# Nanobody mutations against a Myxococcales arsenate reductase family protein

Target, an arsenate reductase family protein from Myxococcales bacterium: MITLYGIPNCGSVKKAKDWLKDKGIDFQEVNWKKRPITRSEMSRFVEVKGLDVILNRRGMTWRKLGLKDQNLSPGELLDQLLEHQGLMKRPVIDKGGALIVGYDADAYEDFF

Starting nanobody, numbered sequentially along the chain: EVQLVESGGGLVQAGGSLRLSCVASGIDFEKSTLAWYRQPPGNERDWVATIIRTNTYYADSVKGRFTVSRDNAKNTLYLQMNSLEPEDTATYYCWDFDSDIWGQGTLVTVSS

Predicted starting complex, target first:
């Protein structure tokens, strides 16, 4: 089962879904505004890809929360991700345990 | 009638190396997405590594120490494990993404 995590009103998520549909690839979609990503799921995303890949440090949520100057530990950053899931880059797609983050058509050709 | 058979587990000293094998039948091996998982005693099954055609993906905890590879002529998936630690002690499972079939597992015990 391929699982796509994201929100439907995001351009990168739409591009990823369109790419998968055009290739005839079935997937399960998780809209994290309707079903929040669990601690187990988010912890695994961070373990597999690292905080630097998972965190969107250029996004509005990062700026609104003022996290740049708080010098948070990795555990504290995970707690922030869980509380404010808009901090997460999107989409995150799981295939067989491996993860790909964001939309990149060339990378998708290798991954799918 | 997909069948996956792991072998190569055993007792090894910390810092040592071990190579696991998974012989597959009933799948289009060269085109398959294959993975290694492990289940530590008393714990849940954790993802270790996935190979998609020629591209390899690793859990952060094993990156740089473990290498997944395949020999298409022998229908065999390998996991080379170097610099083993007691925390690597687990039953290791081979898994085929398309069929969702697991092997029986092979036990690796790393002693200090």
């Amino acid at each position: 089962m391929i699982t796509l995590y994201g929100i439907p009103n995001c351009g990168s998520v739409k591009k990823a879904k369109d790419w998968l549909k055009d290739k005839g690839i079935d997937f399960q979609e998780v809209n994290w505004k309707k079903r929040p990503i669990t601690r187990s799921e988010m912890s695994r995303f961070v373990e597999v890809k690292g905080l630097d890949v998972i965190l969107n440090r250029r996004g509005m949520t990062w700026r609104k929360l003022g996290l740049k100057d708080q010098n948070l530990s990795p555990g504290e950053l995970l707690d922030q991700l869980l509380e404010h899931q808009g901090l997460m880059k999107r989409p995150v797609i799981d295939k067989g345990g491996a993860l790909i983050v964001g939309y990149d058509a060339d990378a998708y050709e290798d991954f799918f | 009638e997909v069948q996956l058979v792991e072998s190569g587990g055993g007792l090894v000293q910390a810092g040592g190396s071990l190579r696991l094998s998974c012989v597959a039948s009933g799948i289009d091996f060269e085109k398959s997405t294959l993975a290694w998982y492990r289940q530590p005693p008393g714990n849940e099954r954790d993802w270790v590594a996935t190979i998609i055609r020629t591209n390899t993906y690793y859990a952060d905890s094993v990156k740089g120490r473990f290498t997944v590879s395949r020999d298409n002529a022998k229908n065999t998936l390998y996991l080379q494990m170097n610099s083993l630690e007691p925390e690597d002690t687990a039953t290791y499972y081979c898994w085929d993404f398309d069929s969702d079939i697991w092997g029986q597992g092979t036990l690796v015990t790393v002693s200090s």

All structures and binding outcomes here are in silico predictions, not measurements.

## Trial 1: Y57W

The binder's Y57, in CDR2, rests against target A98 and F111. With Y57W, the binder is predicted to hold the target less firmly. Tryptophan keeps the same partners, and binder D60 gains contact with target E47, so the contacts do not explain the decline. The starting design remains the baseline.

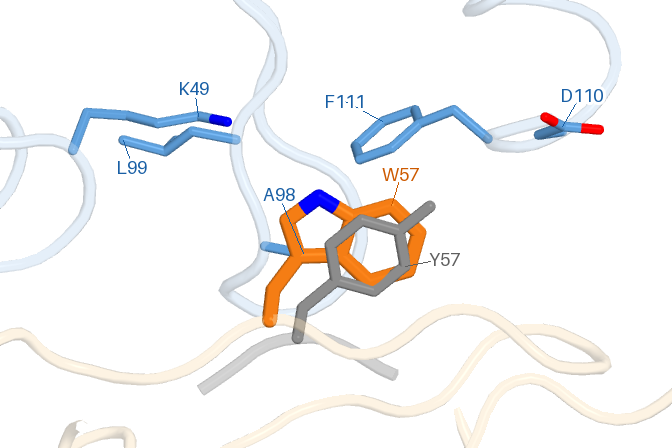
Y57W near target A98, D110 and F111, with the old side chain gray, the new one orange and target residues blue. These views use one predicted model apiece and draw its polar contacts as dashes; only those that persist from model to model count as bonds in the text.

## Trial 2: K31S and A59M

Neither K31 in the binder's CDR1 nor A59 in CDR2 contacts the target consistently. Following both mutations, the modelled complex is more stable, and this becomes the baseline. S31 still has no regular partner, while M59 grazes target E47 and V48, and neighboring binder D60 gains backbone-to-backbone hydrogen bonds with both. Methionine may settle this edge, but the trial cannot separate the mutations.

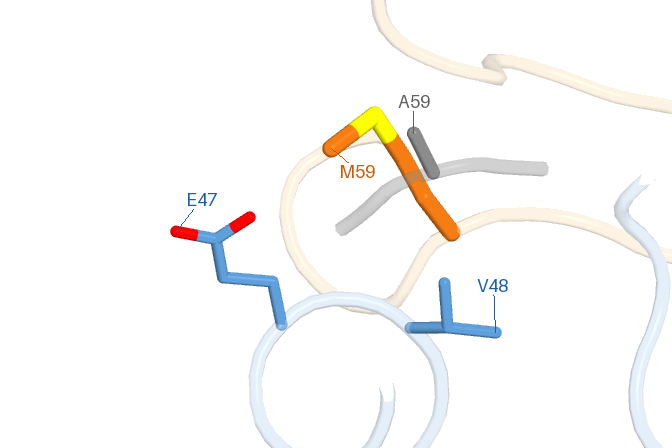
A59M beside target E47 and V48.

## Trial 3: N55R and Y57D

The binder's N55, in CDR2, and Y57 both hydrogen-bond to the backbone of target D110; Y57 also touches A98 and F111. In the prediction, the double mutant looks like a wash, and the baseline stays.

D57 forms a salt bridge with target K49, hydrogen-bonds to the L99 backbone and contacts V48 and A98. R55 touches target F111 but brings positive charge near K49. Elsewhere, some contacts form while binder R53 loses its bond to target E109, and D60 its bond to E47. Gains and losses plausibly cancel.

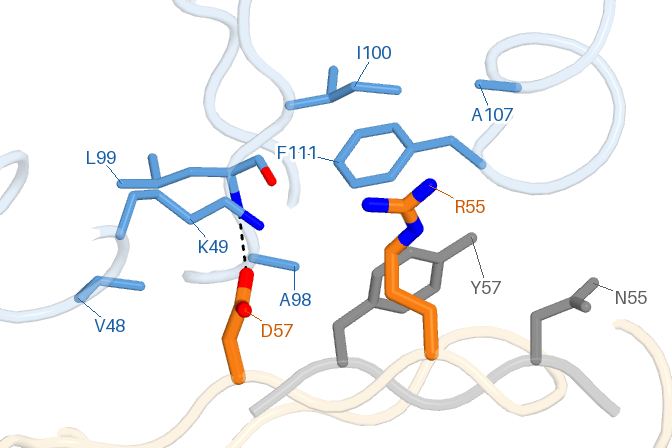
Y57D and N55R near target V48, K49, A98, L99 and F111.

## Trial 4: R53Q

The binder's R53, in CDR2, hydrogen-bonds to the backbone of target E109, D110 and F112. R53Q gives a much worse predicted binder, with no reliable pose, and is dropped. Glutamine is shorter and neutral, so it probably cannot replace arginine at the target's acidic C-terminal end.

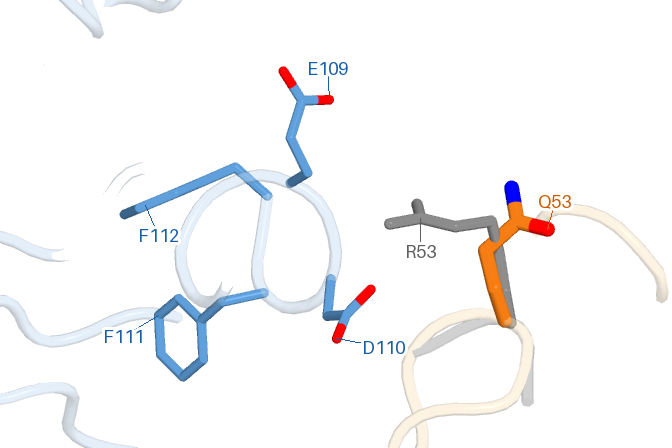
R53Q laid onto the earlier pose, near target E109, D110 and F112.

## Trial 5: A35H

The binder's A35, in CDR1, lightly touches target G96. Applied to the baseline, A35H strongly disfavors predicted binding and is discarded. The pose shifts, and H35 finds no consistent partner. Binder T50 and N55 lose backbone bonds to target G96 and D110, and Y57 leaves target A98. The ring may be too large for the space beside G96.

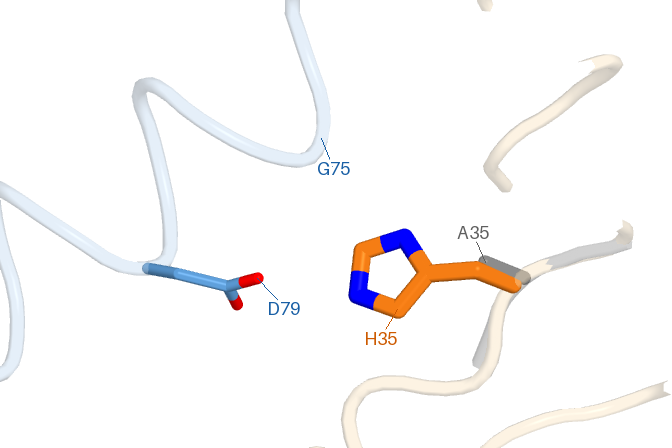
A35H with target G75 and D79, the old binder laid onto the new pose.

## Trial 6: I52Y and Y57R

The binder's I52, in CDR2, sits against target K95 and F111, while Y57 contacts A98, F111 and the D110 backbone. The computed binding call for the pair is greatly weakened, so the baseline stands. No dependable pose emerges. Crowding at 52 or positive charge near target K49 could be responsible, but neither mutation is isolated.

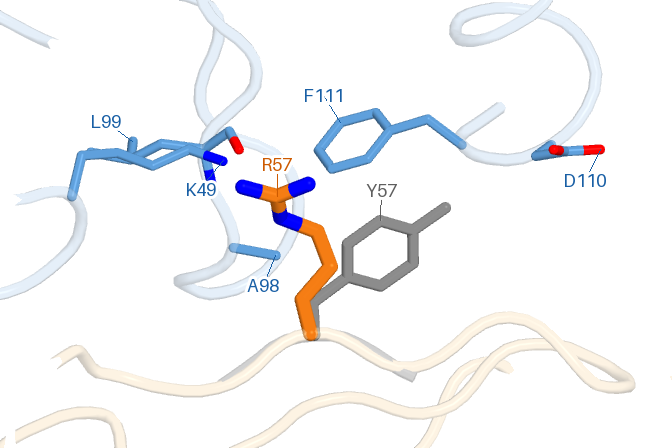
Y57R laid onto the earlier pose, near target K49, A98 and F111.

## Trial 7: N55D

The binder's N55 lies against target D110 and bonds to its backbone. With N55D, the predicted hold is far weaker, and the mutation is dropped. The binder has no trustworthy placement. Aspartate keeps the size but loses the hydrogen-bond donor, and its charge probably repels D110.

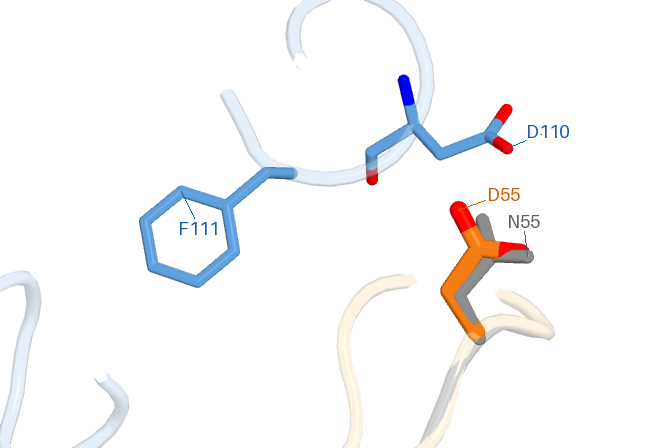
N55D laid onto the earlier pose, beside target D110 and F111.

## Trial 8: Y57M

The binder's Y57 offers a ring to target A98 and F111 and a hydrogen bond to D110. Following Y57M, the modelled complex is much less stable, so tyrosine stays. The pose is unresolved. Hydrophobicity alone seems insufficient: methionine has neither the ring nor the polar contacts that aspartate makes in trial 3.

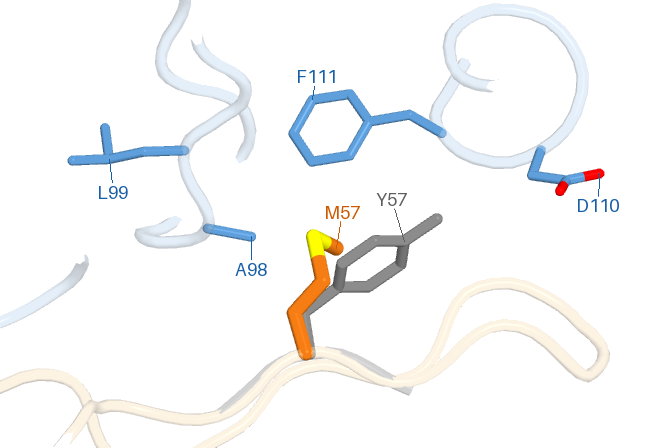
Y57M laid onto the earlier pose, near target A98, D110 and F111.

## Trial 9: N55W

This mutation replaces the binder's small amide beside target D110 with an indole. The N55W mutant looks like a large step backward in predicted binding and is discarded. No convincing pose forms. A bulky, rigid ring probably fits poorly against this acidic spot.

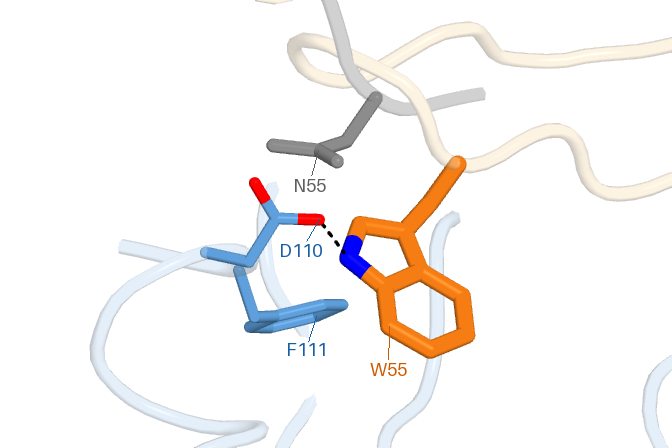
N55W near target D110 and F111.

## Trial 10: N55K

Lysine now replaces binder N55, the backbone hydrogen-bond partner of target D110. N55K brings essentially no change in predicted binding, and the baseline is kept. K55 still touches D110 and exchanges the backbone bond for a salt bridge, apparently an even trade.

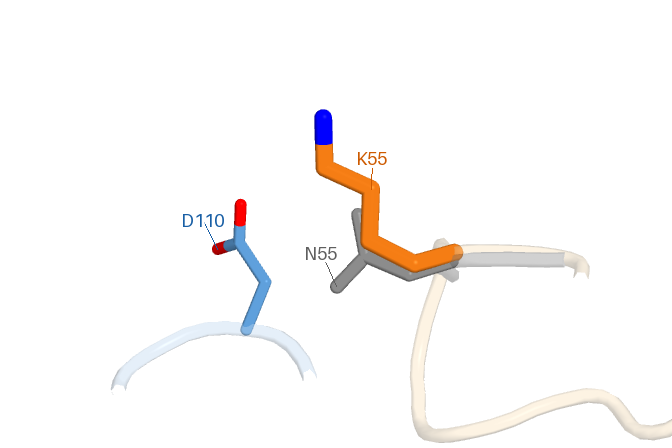
N55K beside target D110.

## Trial 11: A35S

The binder's A35, which just reaches target G96, gains a hydroxyl. Applied to the baseline, A35S favors predicted binding and is carried forward.

S35 still only brushes G96. The binder's T50 and N55 lose their bonds to target G96 and D110, and Y57 leaves target A98. The contacts do not explain the gain. A35H loses these same interactions, so their loss alone is unlikely to account for its decline.

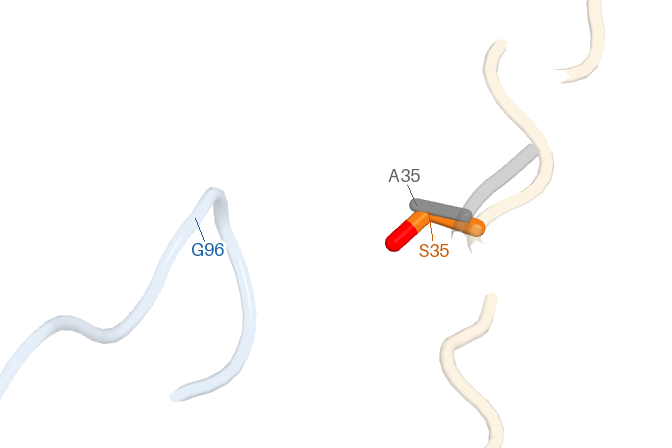
A35S beside target G96.

## Trial 12: R53Y

The binder's R53 still bonds to the backbone of target E109, D110 and F112. For R53Y, the computed call is sharply weakened, and arginine stays. There is no reliable pose. A single neutral hydroxyl presumably cannot match a charged guanidinium, which donates hydrogen bonds in several directions.

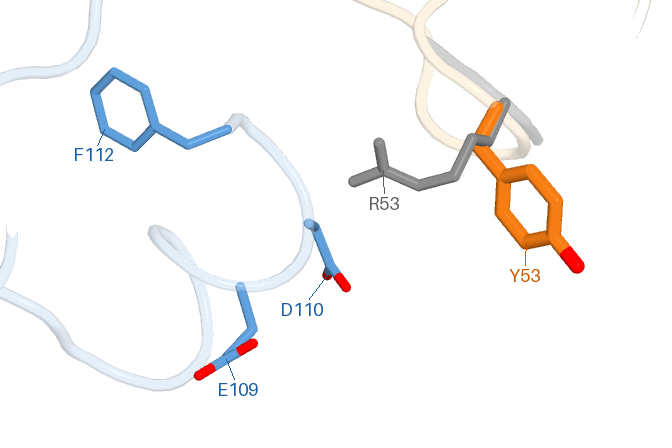
R53Y laid onto the earlier pose, near target E109, D110 and F112.

## Trial 13: S35W

The binder's S35 makes glancing contact with target G96. With S35W, the binder is expected to hold far less firmly, and serine is retained. The complex has no settled arrangement. Together with histidine, this suggests that only small side chains fit here.

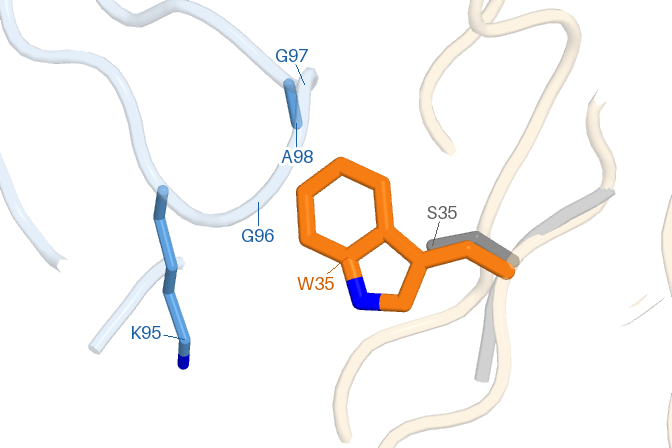
S35W laid onto the earlier pose, near target K95, G96, G97 and A98.

## Trial 14: Y57K

In this baseline, binder Y57 rests on target F111. Following Y57K, the predicted complex is far less stable, and the baseline stands. No credible pose remains. Lysine removes the aromatic contact and may be repelled by target K49, the partner of aspartate in trial 3.

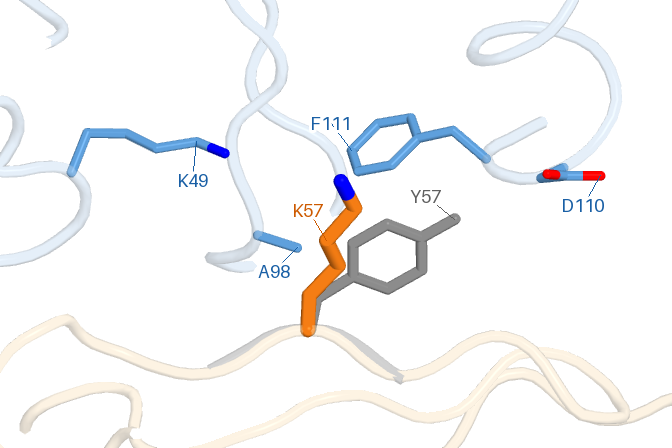
Y57K laid onto the earlier pose, near target K49, A98 and F111.

## Trial 15: T50M

The binder's T50, in CDR2, now only skims target G96 and A98. The T50M mutant looks like a major setback in the prediction and is dropped. Its placement is uncertain. The longer side chain may crowd the target's G96 loop, so light contact need not mean spare room.

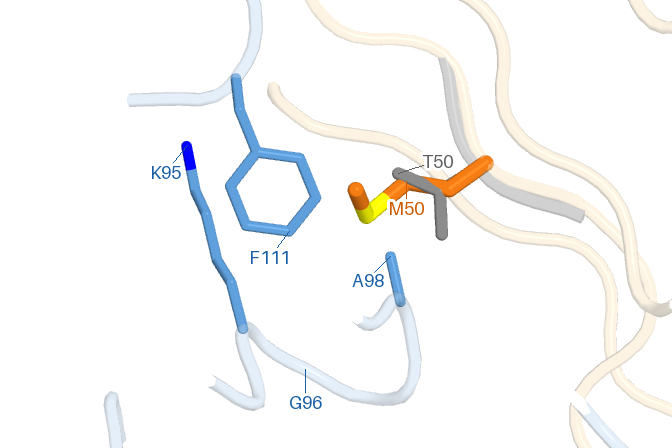
T50M laid onto the earlier pose, near target K95, G96, A98 and F111.

## Trial 16: M59A

This reversion removes binder M59, which grazes target E47 and V48. M59A yields a worse predicted binder, so methionine stays. A59 brushes only V48, and binder D60 loses contact with target K49, although binder T33 gains a hydrogen bond to target K95. With S31 unchanged, this isolates a benefit from M59, perhaps through supporting the edge around D60.

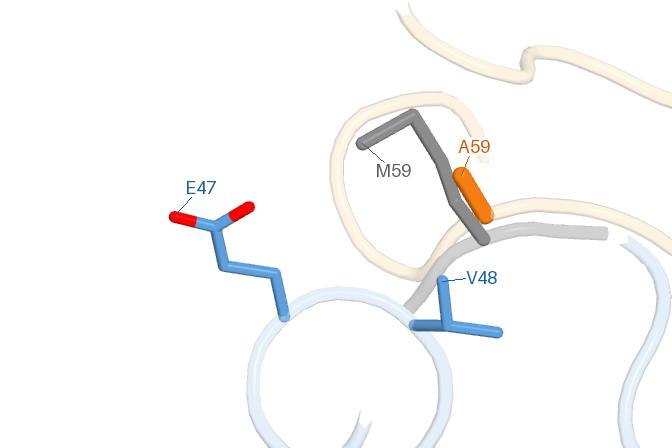
M59A beside target E47 and V48.

## Trial 17: R53M

Methionine replaces binder R53, which bonds to the backbone of target E109, D110 and F112. On the baseline, R53M heavily disfavors computed binding and is discarded. No dependable pose is found. Methionine is long and flexible but lacks charge and donors, suggesting that arginine's head group is what matters.

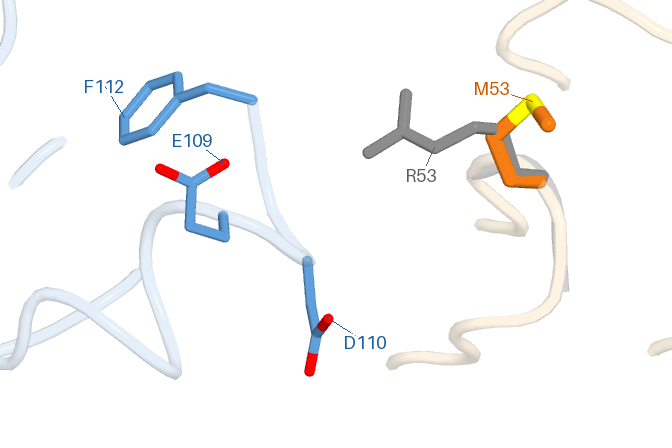
R53M laid onto the earlier pose, near target E109, D110 and F112.

## Trial 18: N55D and S99N

The binder's N55 now simply rests against target D110, and S99 in CDR3 has no regular target contact. The predicted call for the pair is much weakened, leaving the baseline unchanged. The pose is again unresolved. N55D alone does the same in trial 7, so repulsion from D110 is a likely cause; the effect of S99N is unknown.

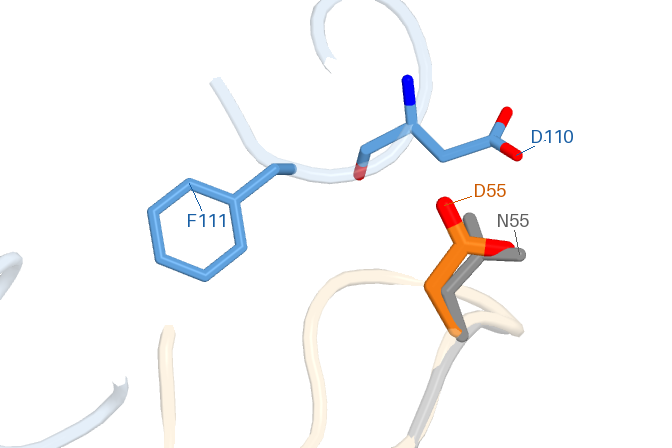
N55D laid onto the earlier pose, beside target D110 and F111.

## Trial 19: T33S

The binder's T33, in CDR1, makes only slight contact with target K95. With T33S, the binder is predicted to hold more firmly, and the mutation is kept. S33 hydrogen-bonds to K95. Removing the methyl group may let the hydroxyl turn more freely toward the lysine.

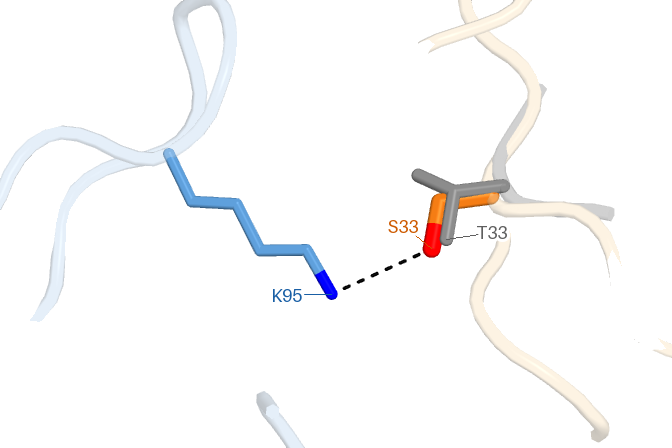
T33S beside target K95.

## What this target wants

The best design carries K31S, T33S, A35S and A59M. Its predicted binding is far better than the start's, and its interface is modelled with confidence.

Final sequence: EVQLVESGGGLVQAGGSLRLSCVASGIDFESSSLSWYRQPPGNERDWVATIIRTNTYYMDSVKGRFTVSRDNAKNTLYLQMNSLEPEDTATYYCWDFDSDIWGQGTLVTVSS

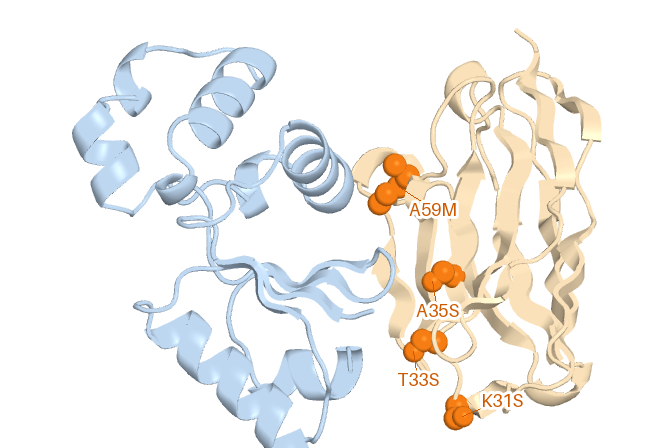
The final complex, with the target pale blue, the binder pale orange and side chains that differ from the start as orange spheres.

The predictions favor arginine at binder position 53, bonding to the target's C-terminal backbone at E109, D110 and F112. Nearby, they favor tyrosine at 57 against target F111, and asparagine or lysine at 55 beside target D110. Aspartate at 57 is tolerated alongside R55, its only tested setting. Binder I52 spans target K95 and F111 and is never mutated alone.

Around target K95 and G96, the predictions favor small hydroxyl side chains on the binder: serine at 33 and 35, and threonine at 50. Methionine is preferred to alanine at 59, next to the backbone bonds from binder D60 to target E47 and V48. S31 has no demonstrated benefit of its own.

Several untested binder residues complete the interface. Y37 bonds to the target's G96 backbone, W47 covers V48, G97 and A98, W95 rests on G96, and F97 contacts M1, I2, K95 and G96.

The predictions disfavor neutral replacements for the binder's R53, bulk at 35 or 50, aspartate or tryptophan at 55, and tryptophan, methionine or lysine at 57.